# Fitting a minibinder to the sulfur relay protein TusB/DsrH

A valine sits in the middle of a helical face on the target, the sulfur relay protein TusB/DsrH from Simiduia, surrounded by aromatic, polar and charged neighbours. An 85-residue minibinder lays its first two helices across this face. Every structure and binding change described here comes from computer prediction, and none is measured.

Target sequence: MNALHLLNRTREHPAFSQCLRTAPGNTLLLLADAVYELQDANSPLWRLAGTRLLALEPDILARGVAPANAVESLSYDDFVLLTTQHRPIVSWY

Starting binder sequence: MKEELKELLEEVEEQFENNAEEFAKLIATIGLERFKNVYTKAIKTKVKELEEDDVDEEDIEEFWDIYQDKFNEYAKKILEERKKQ

Here is the predicted structure of the unmutated complex.
Amino acid sequence: MNALHLLNRTREHPAFSQCLRTAPGNTLLLLADAVYELQDANSPLWRLAGTRLLALEPDILARGVAPANAVESLSYDDFVLLTTQHRPIVSWY
Amino acid sequence: MKEELKELLEEVEEQFENNAEEFAKLIATIGLERFKNVYTKAIKTKVKELEEDDVDEEDIEEFWDIYQDKFNEYAKKILEERKKQ
Repeated sequence: MNALHLLNRTREHPAFSQCLRTAPGNTLLLLADAVYELQDANSPLWRLAGTRLLALEPDILARGVAPANAVESLSYDDFVLLTTQHRPIVSWY
Repeated sequence: MKEELKELLEEVEEQFENNAEEFAKLIATIGLERFKNVYTKAIKTKVKELEEDDVDEEDIEEFWDIYQDKFNEYAKKILEERKKQ
């Protein structure tokens, strides 16, 4: 199974760049404040090769985020299902 | 019980052990019953795939009995640990 990376930080936090170095070939789900990165068309998130980029819809809606590009968003139920489809799950908090 | 079903039970245990904080947050957000229903539906799909691999019905029944007990034990444990924080 591919890894699932959970990221709740934006680019100013060291965890952000650390996560992006390991995400290629895996799945990356943006949570909480990390969804703010989607507003920036120049975010490095848009340039990750071979990465399935996902964002949690409740977190997008709660923050009023308007993504600069199309991104797949997940419900909480989708998040639960995602955990059964990946190993390991790695948190970047 | 067939080895593949034992491996699936071990995978469930490993997920609760390794992802306790994430699971606790999900349960706190959507409730244990909704979390269990969605998670268990995904496990049912995996079990159906194993049934196509010639696993008998008696092993399937044993799997679900163990799974229900273990799921409840794991969920209780991670929620109790979260309260200590």

That central valine is the target's Val80. Each design makes its replacements in the current lead, the best binder so far, and is compared with it.

## 1. Tyr39Asn and Lys46His

Problem: Is the variant with Tyr39Asn and Lys46His predicted to bind the target more strongly?

Solution: No, it appears to bind far more weakly. In the binder's second helix, Tyr39 rests against the target's Val80 and Thr84, while Lys46 hydrogen-bonds to the Thr84 backbone. The variant cannot be placed reliably on the target. Asparagine lacks the broad ring and histidine lacks lysine's reach, so either replacement could be responsible.

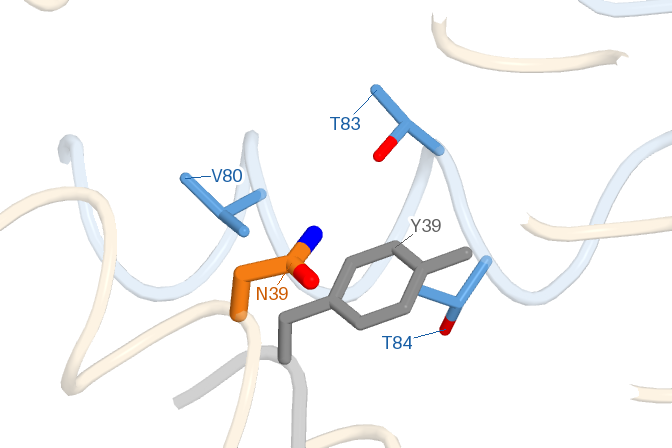
Tyr39Asn beside Val80, Thr83 and Thr84, with the old side chain gray, the new one orange and the target's residues blue. Throughout, dashed lines are the polar contacts of just the one model drawn; only those that persist from model to model count as bonds in the text.

## 2. Glu22Arg

Problem: Is the Glu22Arg variant worth pursuing for binding?

Solution: No, it is predicted to bind much worse. Glu22, in the binder's first helix, lies against the target's Leu6 and hydrogen-bonds to Ser91. Arginine keeps both contacts and adds Phe79 and a hydrogen bond to Tyr93, but the binder's Asn19 loses touch with the target's Ile89. The longer, oppositely charged side chain may disturb the surrounding fit despite its new contacts.

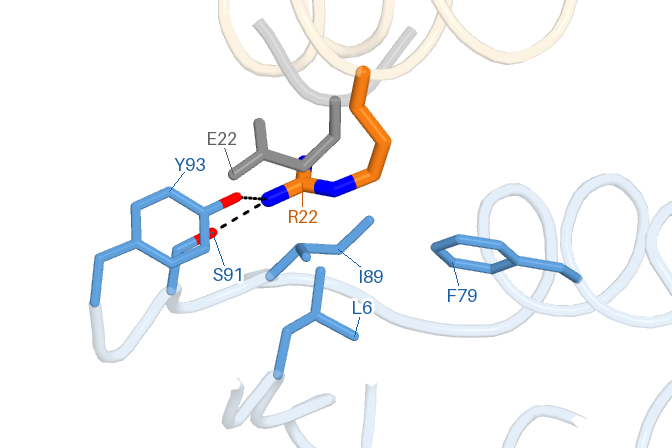
Glu22Arg among the target's Leu6, Phe79, Ile89, Ser91 and Tyr93.

## 3. Leu26Gln

Problem: Does Leu26Gln improve predicted binding to the target?

Solution: No, it makes predicted binding far worse. Leu26, in the binder's first helix, nestles against the target's Phe79 and Val80, and glutamine retains only Val80. The binder's Gln15 and Phe23 also lose the target's Thr83, and Glu22 loses its bond to Ser91. A polar amide probably fits this oily patch poorly, loosening the helix.

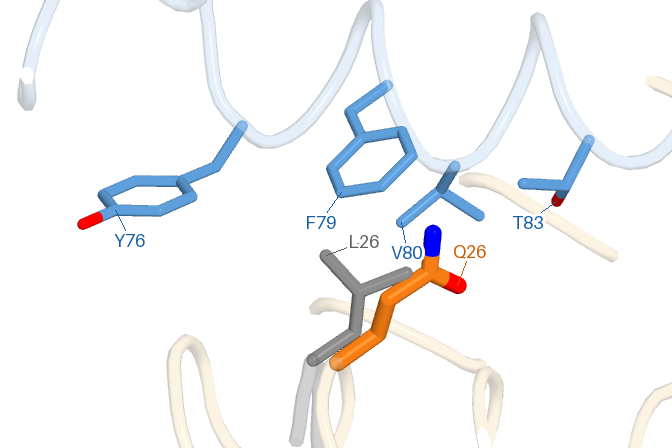
Leu26Gln near the target's Tyr76, Phe79, Val80 and Thr83.

## 4. Glu13Gln

Problem: Suppose Glu13Gln were introduced into the binder. What would happen to its binding?

Solution: The prediction is little change at all. Position 13 belongs to the first helix, but neither side chain makes lasting contact with the target, so the lost negative charge has no obvious partner to miss. The starting design remains the current lead.

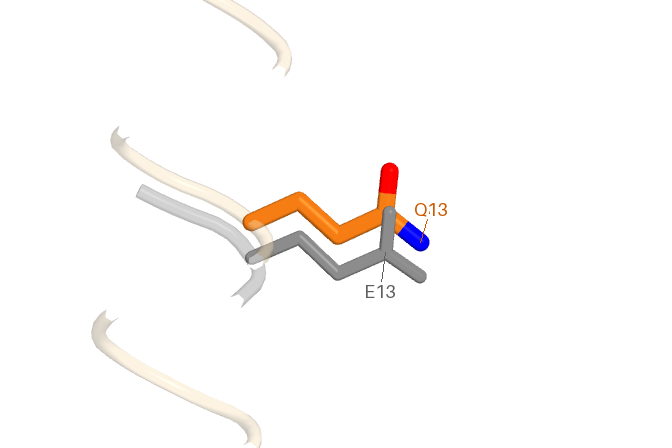
Glu13Gln, with no target residue close enough to be drawn.

## 5. Phe35Tyr

Problem: True or false: the Phe35Tyr variant is predicted to bind the target less tightly than the current lead does.

Solution: True, it is expected to bind less tightly. Both rings, projecting from the binder's second helix, lean on the target's Val80, so the contacts do not explain the decline. Tyrosine's hydroxyl may be awkward to accommodate in nonpolar surroundings.

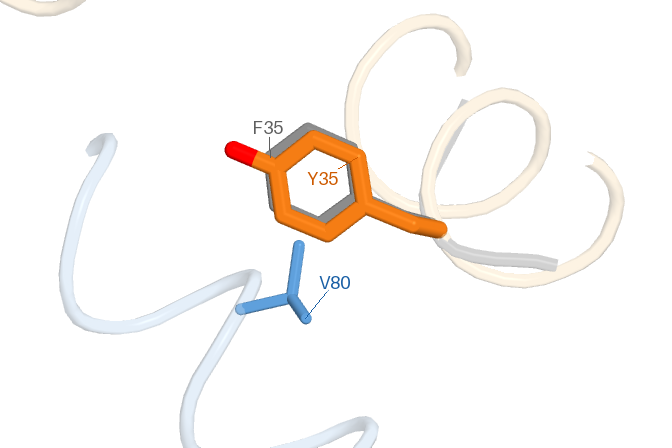
Phe35Tyr beside the target's Val80.

## 6. Leu26Ile

Problem: Is the Leu26Ile variant predicted to bind the target more strongly?

Solution: No, it appears to bind far more weakly. Isoleucine touches the target's Phe79 and Val80 just as leucine does, leaving no lost contact to blame. It is equally large and similarly oily, but branches closer to the backbone. Together with the glutamine result, this suggests that position 26 depends on shape as well as hydrophobicity.

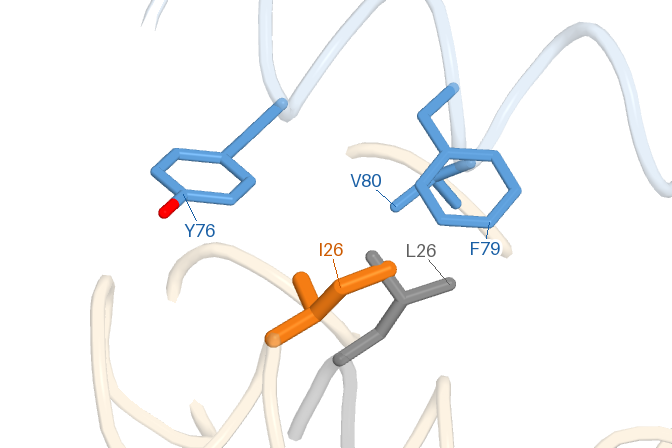
Leu26Ile near the target's Tyr76, Phe79 and Val80.

## 7. Val38Phe

Problem: Is the Val38Phe variant worth pursuing for binding?

Solution: No, its modelled binding is much worse. Val38, in the binder's second helix, tucks against the target's Asp77, Val80 and Leu81. With phenylalanine, the prediction gives no dependable arrangement of the complex. A large ring probably cannot fit where the compact valine lets the helices approach closely.

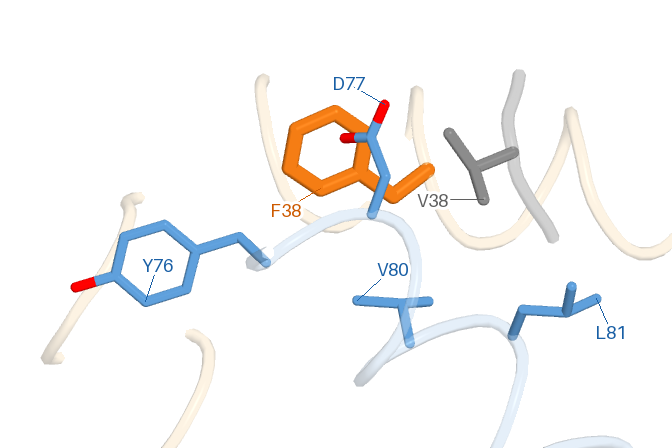
Val38Phe among the target's Tyr76, Asp77, Val80 and Leu81.

## 8. Arg34Tyr

Problem: Does Arg34Tyr improve predicted binding to the target?

Solution: No, it weakens predicted binding sharply. Arg34, early in the binder's second helix, forms a salt bridge with the target's Asp77. With tyrosine, the binder's position on the target becomes uncertain. A neutral ring cannot replace the charge pairing, which plausibly secures this end of the interface.

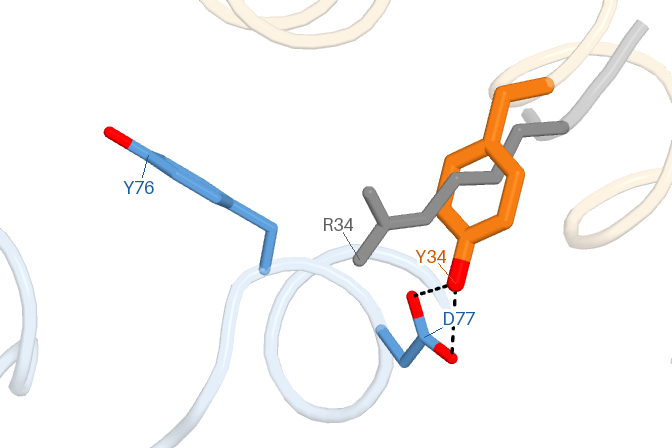
Arg34Tyr near the target's Tyr76 and Asp77.

## 9. Ala42Gly

Problem: Suppose Ala42Gly were introduced into the binder. What would happen to its binding?

Solution: It is predicted to improve. Ala42, in the second helix, presses against the target's Thr84, whereas glycine only grazes Thr84 and Leu81. The binder's Ile43 now meets Thr84, and its Gln15 gains a hydrogen bond to the target's His86 backbone, although Glu22 loses its bond to Ser91. Glycine usually destabilizes helices, but removing the methyl group here may let the surfaces settle closer. This design becomes the current lead.

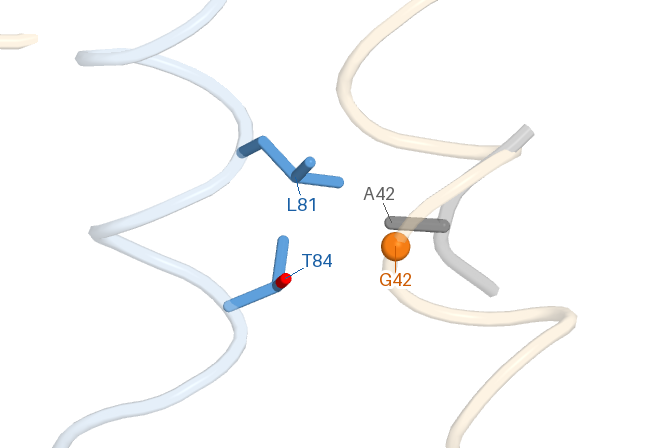
Ala42Gly beside the target's Leu81 and Thr84.

## 10. Thr45Glu and Lys46Arg

Problem: True or false: the variant with Thr45Glu and Lys46Arg is predicted to bind less tightly than the current lead does.

Solution: False; it is expected to bind more tightly. In the binder's second helix, Thr45 has no regular partner, while Glu45 brushes the target's Gln85. Arg46 preserves lysine's hydrogen bond to the target's Thr84 backbone and also reaches Met1, perhaps helped by its broad guanidinium group.

Elsewhere, the binder's Glu11 meets the target's Arg87, Gln15 meets Ile89, and the Gly42 backbone hydrogen-bonds to Gln85. Neither replacement can be credited alone. Both join Ala42Gly in the current lead.

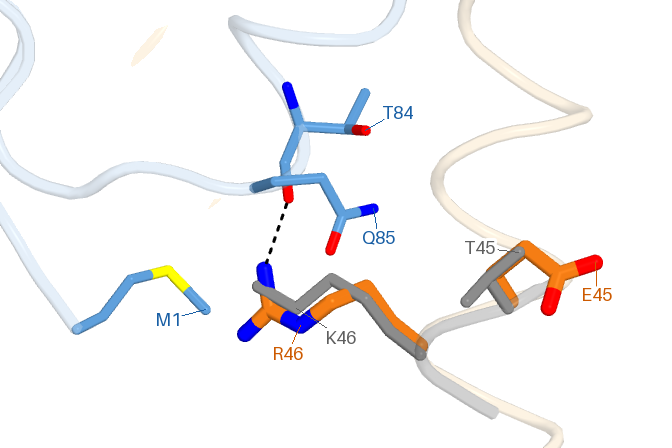
Lys46Arg and Thr45Glu near the target's Met1, Thr84 and Gln85.

## 11. Ile60Val

Problem: Is the Ile60Val variant predicted to bind the target more strongly?

Solution: No, it appears comparable. Position 60 lies in the binder's third helix, and neither residue engages the target consistently. Trimming a methyl group there seems to leave the interface alone, and the current lead keeps isoleucine.

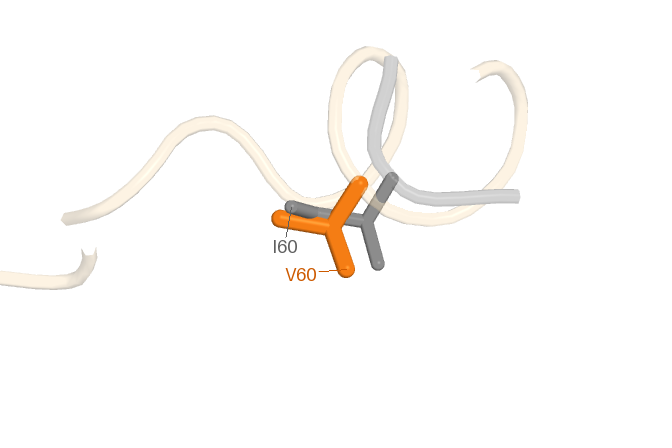
Ile60Val, with no target residue near enough to show.

## 12. Leu26Trp

Problem: Is the Leu26Trp variant worth pursuing for binding?

Solution: No, it is predicted to bind far worse. Tryptophan keeps leucine's contacts with the target's Phe79 and Val80 and extends to Thr83, while the binder's Phe23 loses its own contact with Thr83. The bulky ring may crowd out its neighbour. Like glutamine and isoleucine, it points to a space closely matched to leucine.

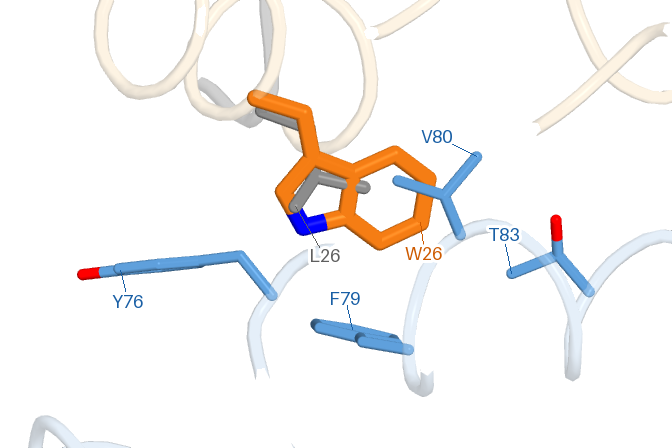
Leu26Trp among the target's Tyr76, Phe79, Val80 and Thr83.

## 13. Lys70Gln

Problem: Does Lys70Gln improve predicted binding to the target?

Solution: No, it is roughly neutral in the prediction. Neither lysine nor glutamine at this third-helix position holds on to the target. Both suit a helix, and the positive charge seems unimportant to the interface. The current lead is unchanged.

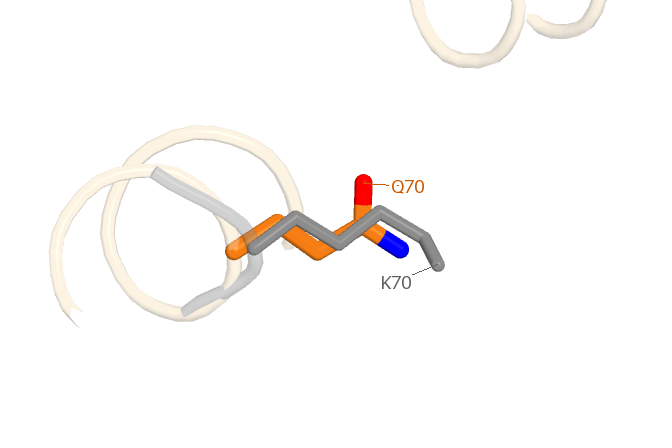
Lys70Gln, with no target residue within drawing range.

## 14. Glu22Asp and Phe35Ala

Problem: Suppose Glu22Asp and Phe35Ala were introduced into the binder. What would happen to its binding?

Solution: It is expected to weaken greatly. In the current lead, Glu22 lies against the target's Leu6 and Phe79 and hydrogen-bonds to Tyr93, while Phe35 covers Val80. No trustworthy complex emerges for the variant. Aspartate keeps the charge but shortens the reach, and alanine removes the ring altogether. Either loss could matter, and this design cannot separate them.

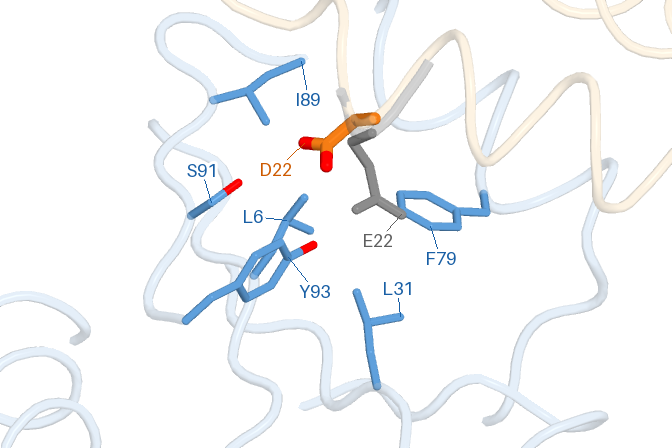
Glu22Asp, with the variant laid onto the earlier design's pose, near the target's Leu6, Phe79, Ser91 and Tyr93.

## 15. Ile43Val and Glu45Leu

Problem: True or false: the variant with Ile43Val and Glu45Leu is predicted to bind less tightly than the current lead does.

Solution: False; predicted binding is roughly equal. In the binder's second helix, Ile43 rests on the target's Thr84, which the shorter valine only skims. Glu45 lightly touches the target's Gln85, and leucine lightly touches both Gln85 and Leu81. These positions seem tolerant, though opposing effects could cancel. Neither replacement is kept.

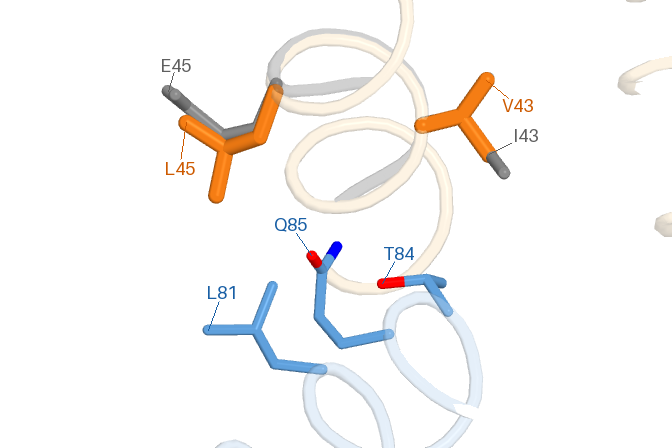
Ile43Val and Glu45Leu beside the target's Leu81, Thr84 and Gln85.

## 16. Val55Ile

Problem: Is the Val55Ile variant predicted to bind the target more strongly?

Solution: No, it appears about the same. Position 55 sits in a binder loop, and neither side chain has a stable partner on the target. The binder's Glu22 loses its hydrogen bond to the target's Tyr93, suggesting that this particular bond is dispensable. The current lead keeps valine.

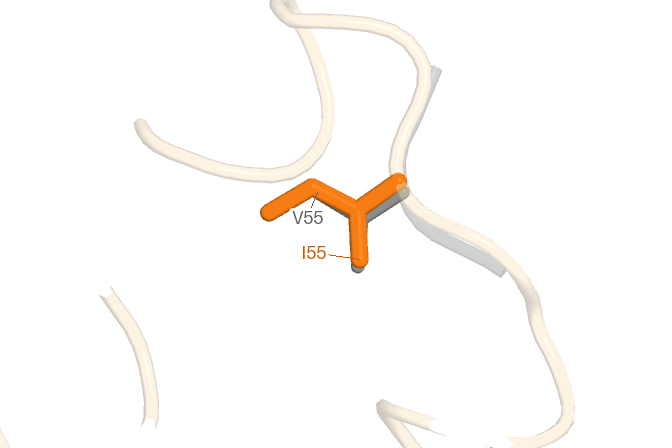
Val55Ile, with no target residue close enough to appear.

## 17. Arg82Phe

Problem: Is the Arg82Phe variant worth pursuing for binding?

Solution: Not for binding, which is predicted to be essentially unchanged. Position 82, near the end of the binder's third helix, makes no persistent target contact with either residue. The aromatic ring apparently finds nothing on the target to cover, and the replacement is not kept.

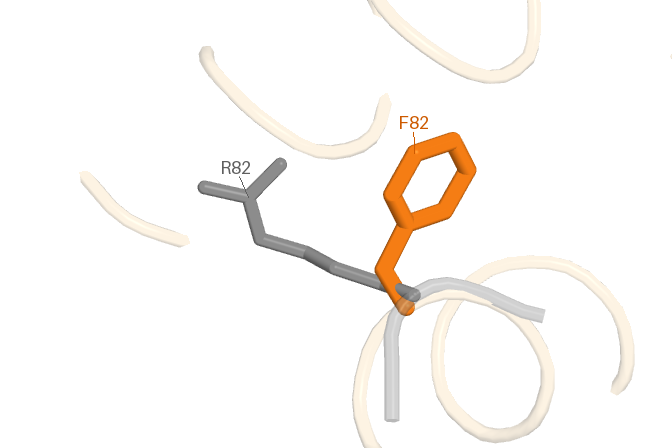
Arg82Phe, with no target residue near enough to be drawn.

## What the target wants from a binder

The best design overall is design 10, carrying Ala42Gly, Thr45Glu and Lys46Arg. It is predicted to bind far better than the starting design, and its modelled interface is confident.

Final binder sequence: MKEELKELLEEVEEQFENNAEEFAKLIATIGLERFKNVYTKGIKERVKELEEDDVDEEDIEEFWDIYQDKFNEYAKKILEERKKQ

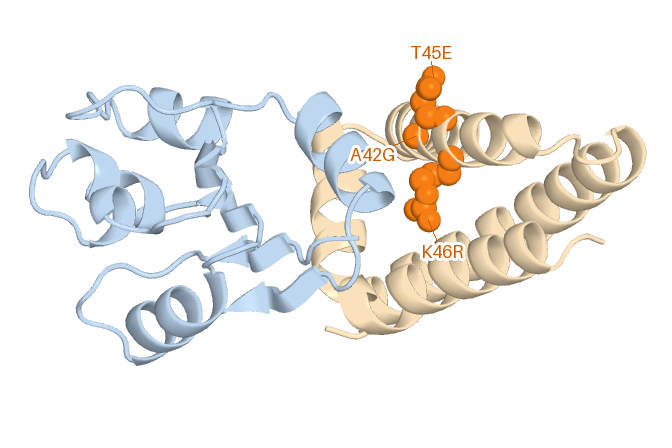
The whole final complex, with the target pale blue, the binder pale orange and the side chains that differ from the start as orange spheres.

The predictions favor a closely fitted nonpolar centre around the target's Phe79 and Val80. The binder supplies it with leucine at 26, phenylalanine at 35 and compact valine at 38. Tyr39 also covers Val80, although it is changed only as part of a pair. Beside this centre, the binder's Thr29 and Ile30 meet the target's Tyr76, and Phe23 meets Thr83.

Around the edges, the predictions favor arginine at binder position 34, opposite the target's Asp77, and glutamate at 22, near Leu6 and Phe79. Along the target's Thr84 and Gln85, they favor glycine at 42 and the combination of Glu45 with Arg46, though position 45 seems flexible. The binder's Glu14 forms a salt bridge with the target's Arg87, and Gln15 and Asn19 hydrogen-bond to the target's backbone, but none of these is tested by replacement.

The predictions argue against polar, beta-branched or oversized residues at binder position 26, a hydroxyl on the ring at 35, bulk at 38, charge reversal at 22 and loss of the salt bridge at 34. Replacements away from the interface make little predicted difference. Within it, the predictions favor side chains that leave their neighbours well seated over those that simply reach more of the target.